Substitutions in a minibinder against an SMI1/KNR4 family protein

The target, an SMI1/KNR4 family protein from Streptomycetaceae: MDTIHLGAAPGTTWALSPLEAEDHLRARFPDLQAGQEHSPTTGKNYVSFYVELAGESRHGAYFERGHLVLDDGDADLWADTAAWFLGLLPADARAVAMVESSPDSVRTIPPGADTAQVREILQSLLDVV

The starting binder, 63 residues long: MKIIEIEKNGNLYIVKIEDDKVLVIFRKKIYGFVFVYLVDAKTGKIIHRELLESFDEVEELLR

Backbone model:
């Protein structure tokens, strides 16, 4: 299991706020547990959330200006949620993906990427040693 | 956040802070991204993780 990071492309930000992200998450995941927090390191606003995926509670977080953390999973677990989340952004928004197990590898996610494309990108990062 | 000790080794910073917590800060070589982990020193568990867009944010964090 690994932690997946999705972020705004270098030099850009995402306008989607943590409050807006929470609203969308609650609409998609009826059993969502979520709370608005302040980062203990940067002071940034973020939403911390738990969603039920594959019969287990899985944690994520979304930080203001554009950083999504998806904890304790793999590409199969998170790809659909990630693709959906990126679909909330403007059509021309660009994202990068990183995983903690391969910290020197970064992949771009093209605008409008579907679940299969996101899964392939995330799996490629997870396969790097 | 009260900083007790900073240890720097290249792209890695180990920052001891109050309440038995440690910041582990790792600067990526590509694009200037920085991983920040807040760790409970007693358990070794990551309490908080965050991605920063530049080292300028690290300087604000450290002073």
């Amino acid at each position: 299991m690994d932690t997946i990071h999705l972020g705004a492309a270098p030099g850009t930000t995402w306008a989607l706020s943590p409050l807006e992200a929470e609203d969308h998450l609650r609409a998609r995941f009826p059993d969502l547990q979520a709370g608005q927090e302040h980062s203990p390191t940067t002071g940034k606003n973020y939403v911390s959330f738990y969603v039920e995926l594959a019969g287990e509670s899985r944690h994520g977080a979304y930080f203001e200006r554009g950083h999504l953390v998806l904890d304790d999973g793999d590409a199969d677990l998170w790809a659909d949620t990630a693709a959906w989340f990126l679909g909330l952004l403007p059509a021309d928004a660009r994202a990068v993906a990183m995983v903690e197990s391969s910290p020197d590898s970064v992949r771009t996610i093209p605008p409008g990427a579907d679940t299969a494309q996101v899964r392939e990108i995330l799996q490629s990062l997870l396969d790097v040693v | 956040m009260k900083i007790i000790e900073i240890e720097k080794n290249g792209n890695l910073y180990i920052v001891k802070i109050e309440d038995d917590k440690v910041l582990v800060i790792f600067r990526k070589k590509i694009y200037g991204f920085v991983f920040v982990y807040l760790v409970d020193a007693k358990t070794g568990k990551i309490i908080h993780r965050e991605l920063l867009e530049s080292f300028d944010e690290v300087e604000e964090l450290l002073r």

The site spans target strands carrying T3, H5, S39, F63, H67, D71 and M98, along with loops at A9 to T12, P40 to T42 and E100 to V106. All structures and binding outcomes here are predicted by computation, and none is measured. Each mutant is made from the best design so far and compared with it.

What follows from Y to N at position 37 with L to Y at position 51, both in binder strands?

Prediction: The mutant ranks worse and is dropped. Binder Y37 originally rests against target E100, while binder L51 touches target H67 and M98 and hydrogen-bonds to H67 through its backbone. The mutant cannot be placed reliably, and the two effects cannot be separated.

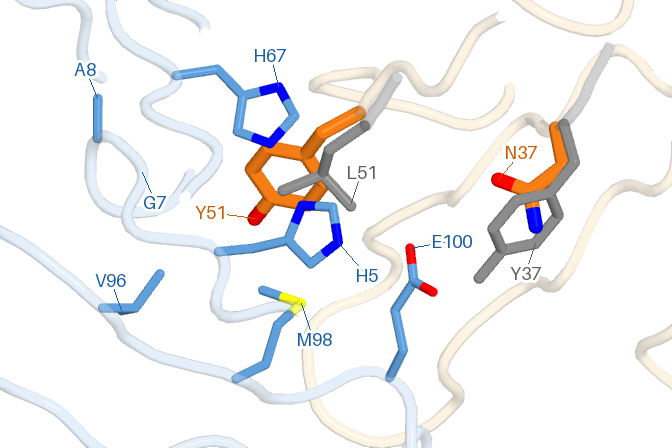
Y to N at 37 and L to Y at 51, with old side chains gray, new ones orange and target residues, including H67, M98 and E100, blue. The close-ups each come from a single predicted structure, whose polar contacts are dashed; a bond that most other predictions lack is treated as absent in the text.

How does the binder fare with E to Q at position 50 and L to K at position 51, in its fifth strand?

Prediction: Predicted affinity falls sharply. Binder E50 starts out hydrogen-bonded to target S39, T41 and T42. The new geometry is uncertain, but removing a charge among hydroxyls or adding one beside the target's nonpolar M98 could each be costly.

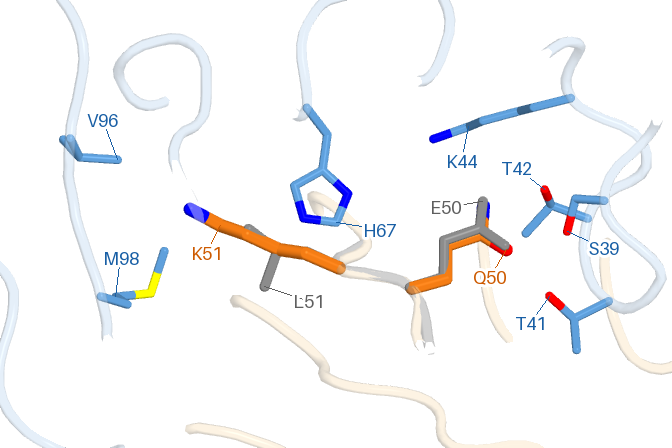
E to Q at 50 and L to K at 51, overlaid on the earlier pose near target S39, T42, H67 and M98.

What does I to L at position 30, in a loop, do?

Prediction: The ranking is about the same, so the starting design stays. Isoleucine only grazes target D104 and leucine makes no lasting contact, so little seems at stake.

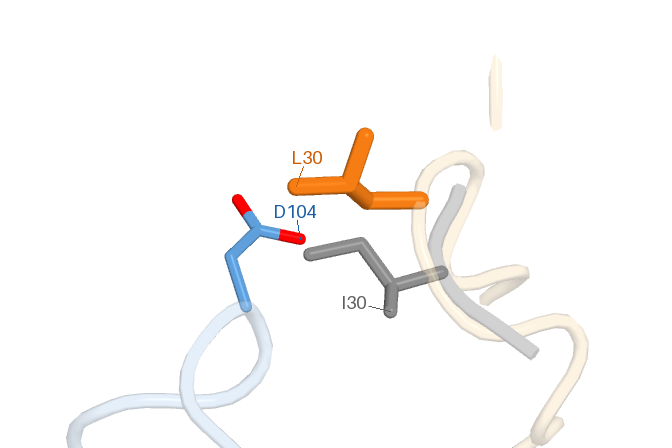
I to L at 30, beside target D104.

What about L to R at position 23 with R to N at position 49, in the third and fifth strands?

Prediction: The pair is predicted to be very damaging. Binder L23 only brushes target T41, whereas binder R49 forms salt bridges with target D71 and E100. Short, neutral asparagine cannot replace those, a plausible cause, though no dependable model shows either new residue's contacts.

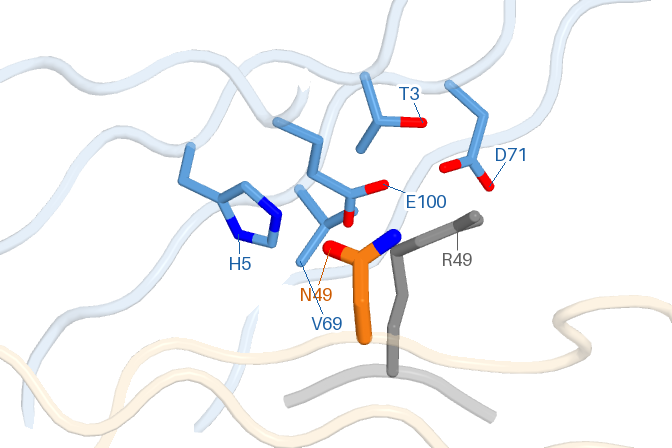
R to N at 49, overlaid on the earlier pose near target D71 and E100.

How does K to L at position 28, in a loop, compare?

Prediction: It ranks better and is carried forward. Lysine touches target M98 and P103 and hydrogen-bonds to the P103 backbone. Leucine keeps only the nonpolar contact with P103, but binder K29 gains a backbone hydrogen bond to target D104, and binder F33 reaches target V106. The loop may settle better around leucine.

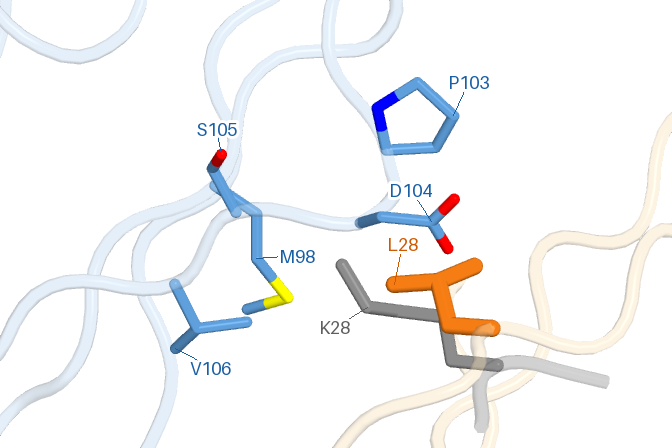
K to L at 28, with target M98, P103, D104 and V106.

What comes of two strand substitutions, F to E at position 26 and H to T at position 48?

Prediction: Predicted affinity rises, and both are kept. Binder position 26 largely lets go of target P103. Binder T48 still touches target Y46 but lacks histidine's hydrogen bond to target S39. Meanwhile binder L23, R49 and L61 gain contacts with target T41, H5 and T42, respectively. A shift in seating may explain the gain, which cannot be assigned to either substitution.

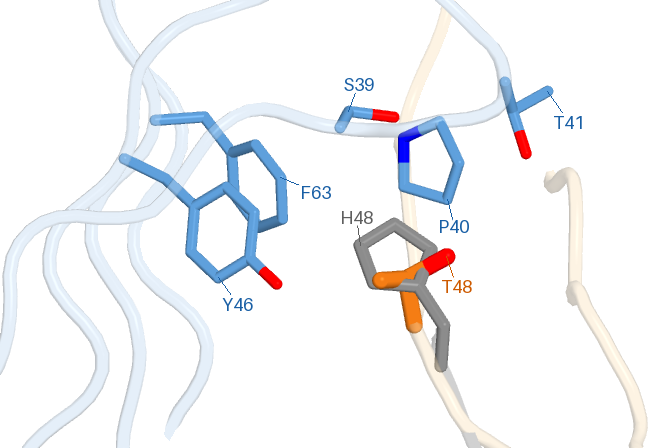
H to T at 48, with target S39, P40, Y46 and F63.

What is the effect of L to I at position 61, in the helix?

Prediction: It is predicted to be tolerated, with no clear gain, so leucine stays. Both isomers lie against target T41 and T42, which apparently accept either shape.

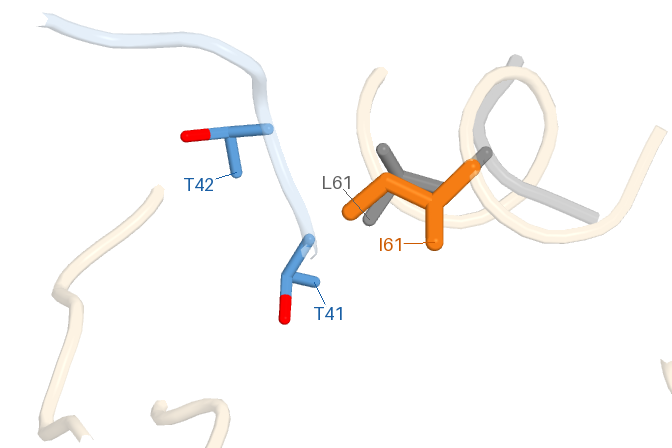
L to I at 61, with target T41 and T42.

Where do I to Y at position 30 and L to V at position 51 leave the design?

Prediction: It ranks far worse. Binder I30 by now sits against target D104 and V106, while tyrosine scarcely reaches D104. Binder V51 touches target H5 and H67 but loses target M98 and the backbone bond to H67. Valine may be too short here, although tyrosine could share the blame.

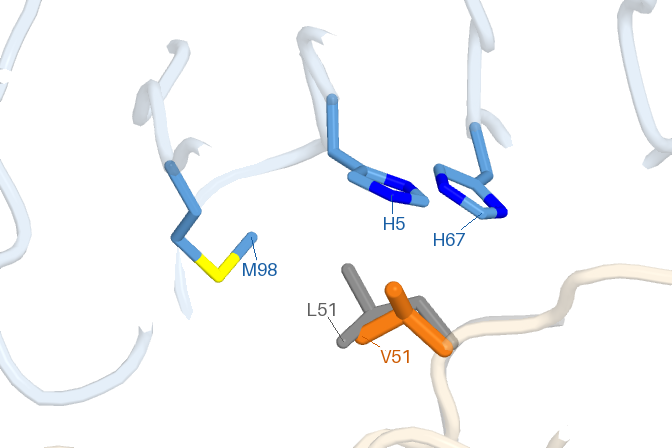
L to V at 51, with target H5, H67 and M98.

What happens with I to K at position 30 and R to K at position 49?

Prediction: Together they are predicted to strengthen binding, and both are adopted. Binder K30 keeps the contact with target V106. Binder K49 retains the salt bridges to target D71 and E100 and adds a hydrogen bond to target T3, while binder Y37 gains hydrogen bonds to target H5 and E100. This richer polar network may account for the pair's advantage.

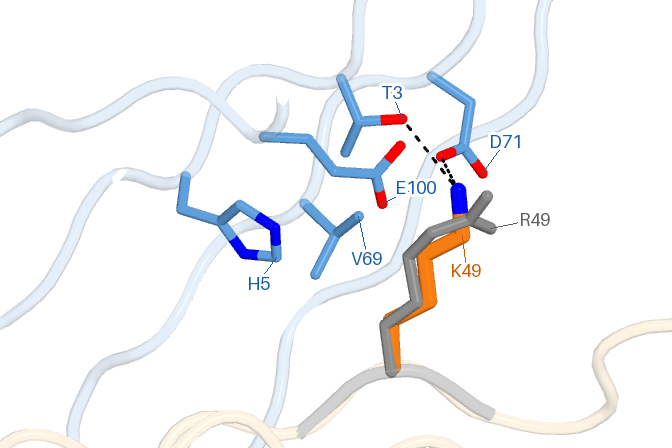
R to K at 49, with target T3, D71 and E100.

How does L to M at position 28 fare?

Prediction: It ranks worse, and leucine stays. Methionine spreads beyond target P103 to M98, D104 and V106, while binder K30 loses target V106. Its wider reach may come at its neighbour's expense.

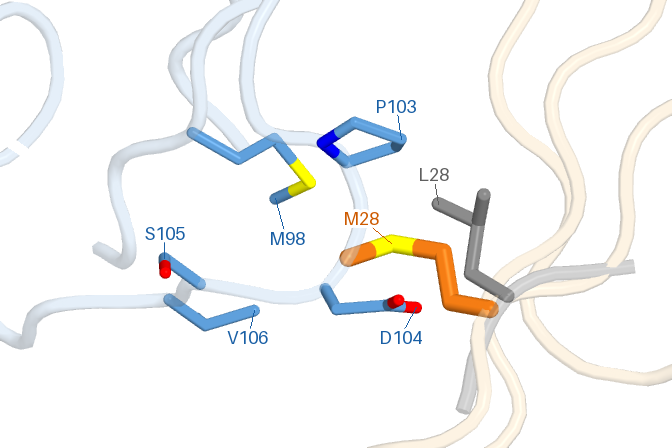
L to M at 28, with target M98, P103, D104 and V106.

What results from two loop substitutions, K to H at position 30 and E to S at position 53?

Prediction: Predicted affinity is essentially unchanged, and neither is kept. Histidine trades contact with target V106 for a hydrogen bond to the target's D104 backbone. Binder E53 only skims target A8 to T12, so serine, with no stable contact, seems to give up little.

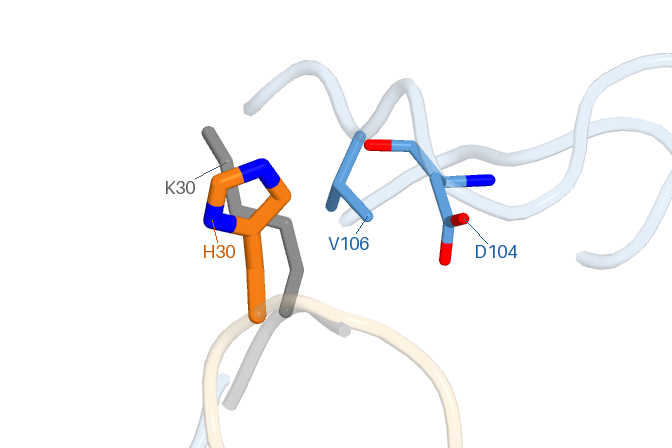
K to H at 30, with target D104 and V106.

What does E to F at position 50 do?

Prediction: It is predicted to weaken binding greatly. Glutamate accepts hydrogen bonds from target S39 and T42 and lies against target F63. A phenyl ring cannot make those bonds, which may be why no convincing complex emerges.

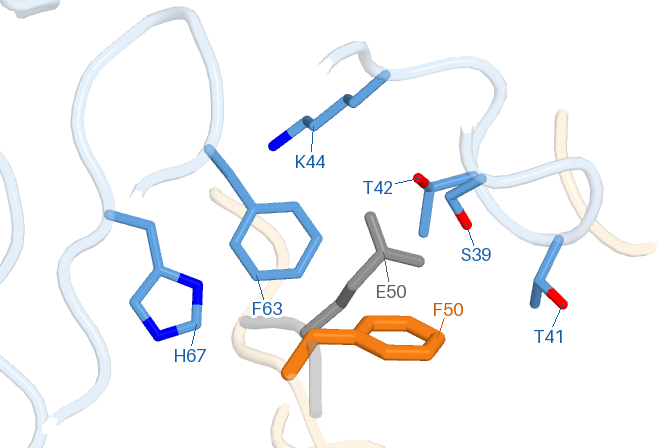
E to F at 50, with target S39, T42 and F63.

What about F to M at position 33, in a loop, with K to Y at position 49?

Prediction: This mutant ranks far worse. Binder F33 had covered the target's nonpolar P10, V96 and M98, and binder K49 had paired with target D71 and E100. The new contacts are uncertain, so the lost ring, the lost charge or both could be responsible.

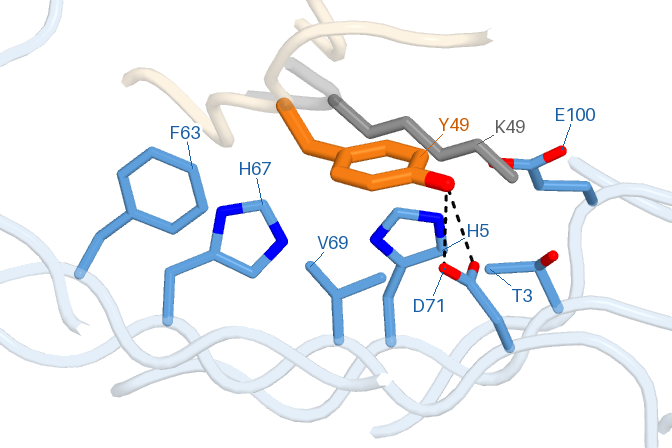
K to Y at 49, with target T3, D71 and E100.

How do K to Y at position 30 and, in the fourth strand, V to T at position 36 compare?

Prediction: Predicted affinity falls steeply. Tyrosine leans on target D104 instead of V106, threonine loses valine's faint touch on target T41, and binder Y37 loses its hydrogen bond to target H5. Both mutants with Y30 fare badly, which casts suspicion on it without isolating it.

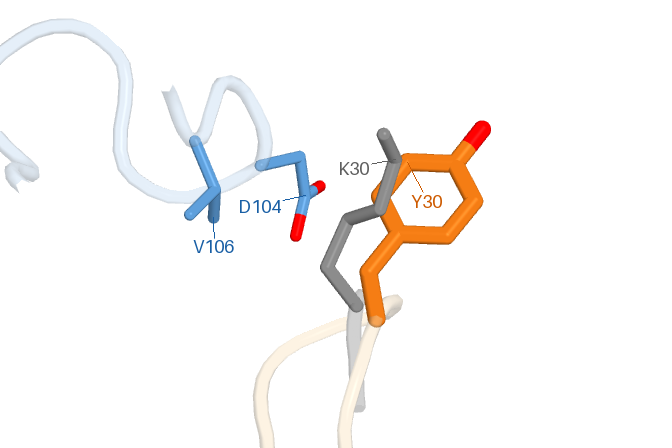
K to Y at 30, with target D104 and V106.

What follows from E to V at position 50?

Prediction: It is predicted to be severely damaging, with no reliable bound arrangement. Like phenylalanine, valine cannot hydrogen-bond to target S39 and T42. Since small and large nonpolar side chains both fare poorly, lost polar chemistry is a likelier cause than bulk.

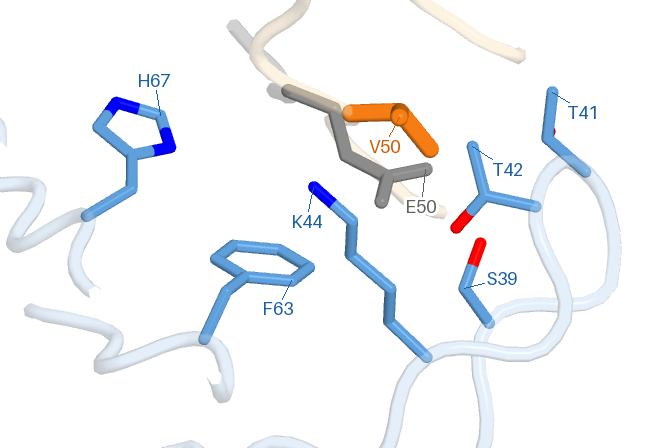
E to V at 50, overlaid on the earlier pose near target S39, T42 and F63.

What is the effect of E to Q at position 53?

Prediction: It is predicted to be advantageous and is carried forward. Where glutamate made only glancing contact, glutamine hydrogen-bonds to the backbone of target A8, A9, G11 and T12 and rests on P10. Its amide donates as well as accepts hydrogen bonds, which probably suits exposed backbone. Serine can also donate but may be too short.

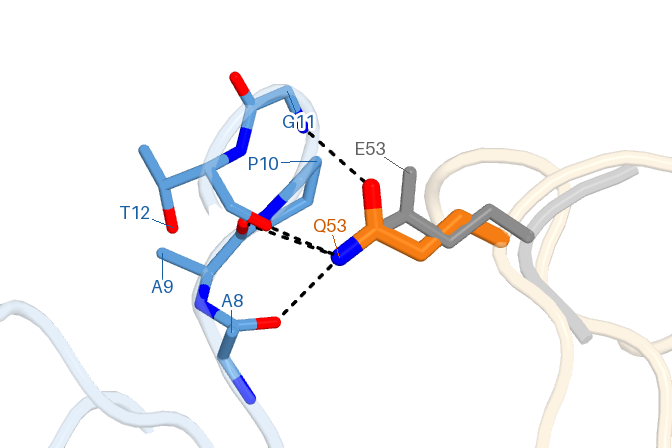
E to Q at 53, with target A8 to T12.

What comes of K to Y at position 29, in a loop, with L to S at position 61?

Prediction: The pair ranks far worse. Binder Y29 keeps the backbone bond to target D104 but loses lysine's packing there. Binder S61 swaps leucine's cover of target T41 and T42 for a hydrogen bond to the T41 backbone. Lost packing at either place may outweigh the new bond.

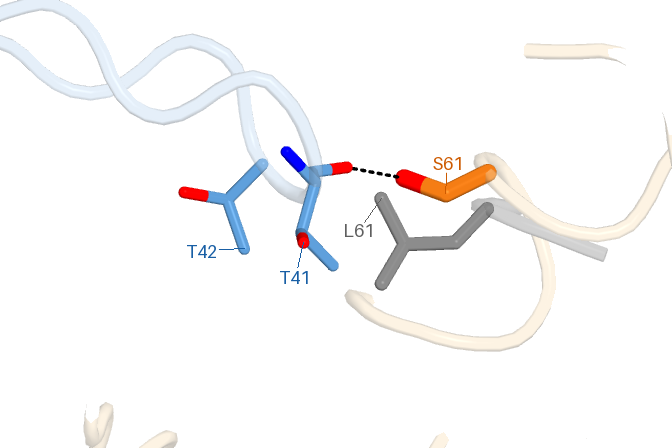
L to S at 61, with target T41 and T42.

How does L to Y at position 28 fare?

Prediction: It is predicted to weaken binding markedly. Tyrosine still meets target P103, but binder K29 loses its hold on target D104, and binder K30 loses target V106. The ring probably displaces the loop that leucine lets settle.

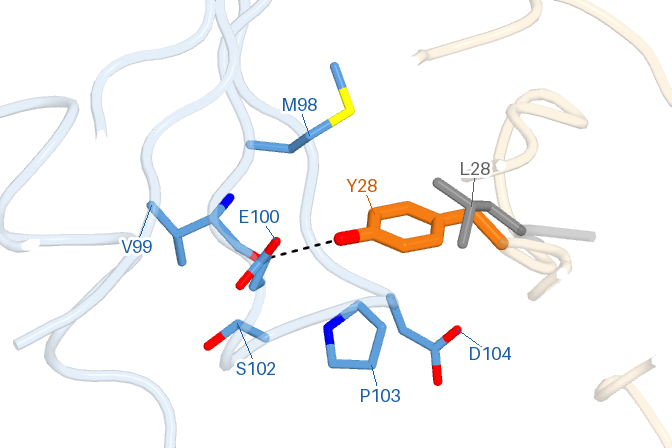
L to Y at 28, with target M98, P103 and D104.

The best design overall carries L28, E26, T48, K30, K49 and Q53. It ranks far better than the start, and its interface is predicted with confidence.

Its sequence: MKIIEIEKNGNLYIVKIEDDKVLVIERLKKYGFVFVYLVDAKTGKIITKELLQSFDEVEELLR

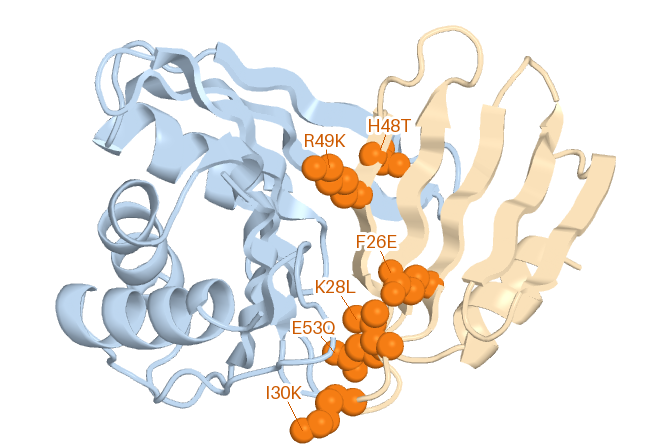
The final complex, with the target pale blue, the binder pale orange and side chains that differ from the start as orange spheres.

The predictions favor a binder anchored by its fifth strand. That means a positive side chain at position 49 for target D71 and E100, glutamate at 50 for target S39 and T42, and leucine at 51 against target H67 and M98. Just beyond, glutamine at 53 suits the target backbone from A8 to T12. The evidence at 50 and 53 includes single substitutions, while that at 49 and 51 comes only from pairs.

Around this strand, the predictions favor leucine at 28 on target P103 and leucine or isoleucine at 61 on target T41 and T42. The best design also keeps F33 on the target's nonpolar patch and Y37 bonded to target H5 and E100. The predictions argue against nonpolar residues at 50 and methionine or tyrosine at 28. Less certainly, they argue against a neutral residue at 49, tyrosine at 30 and serine at 61.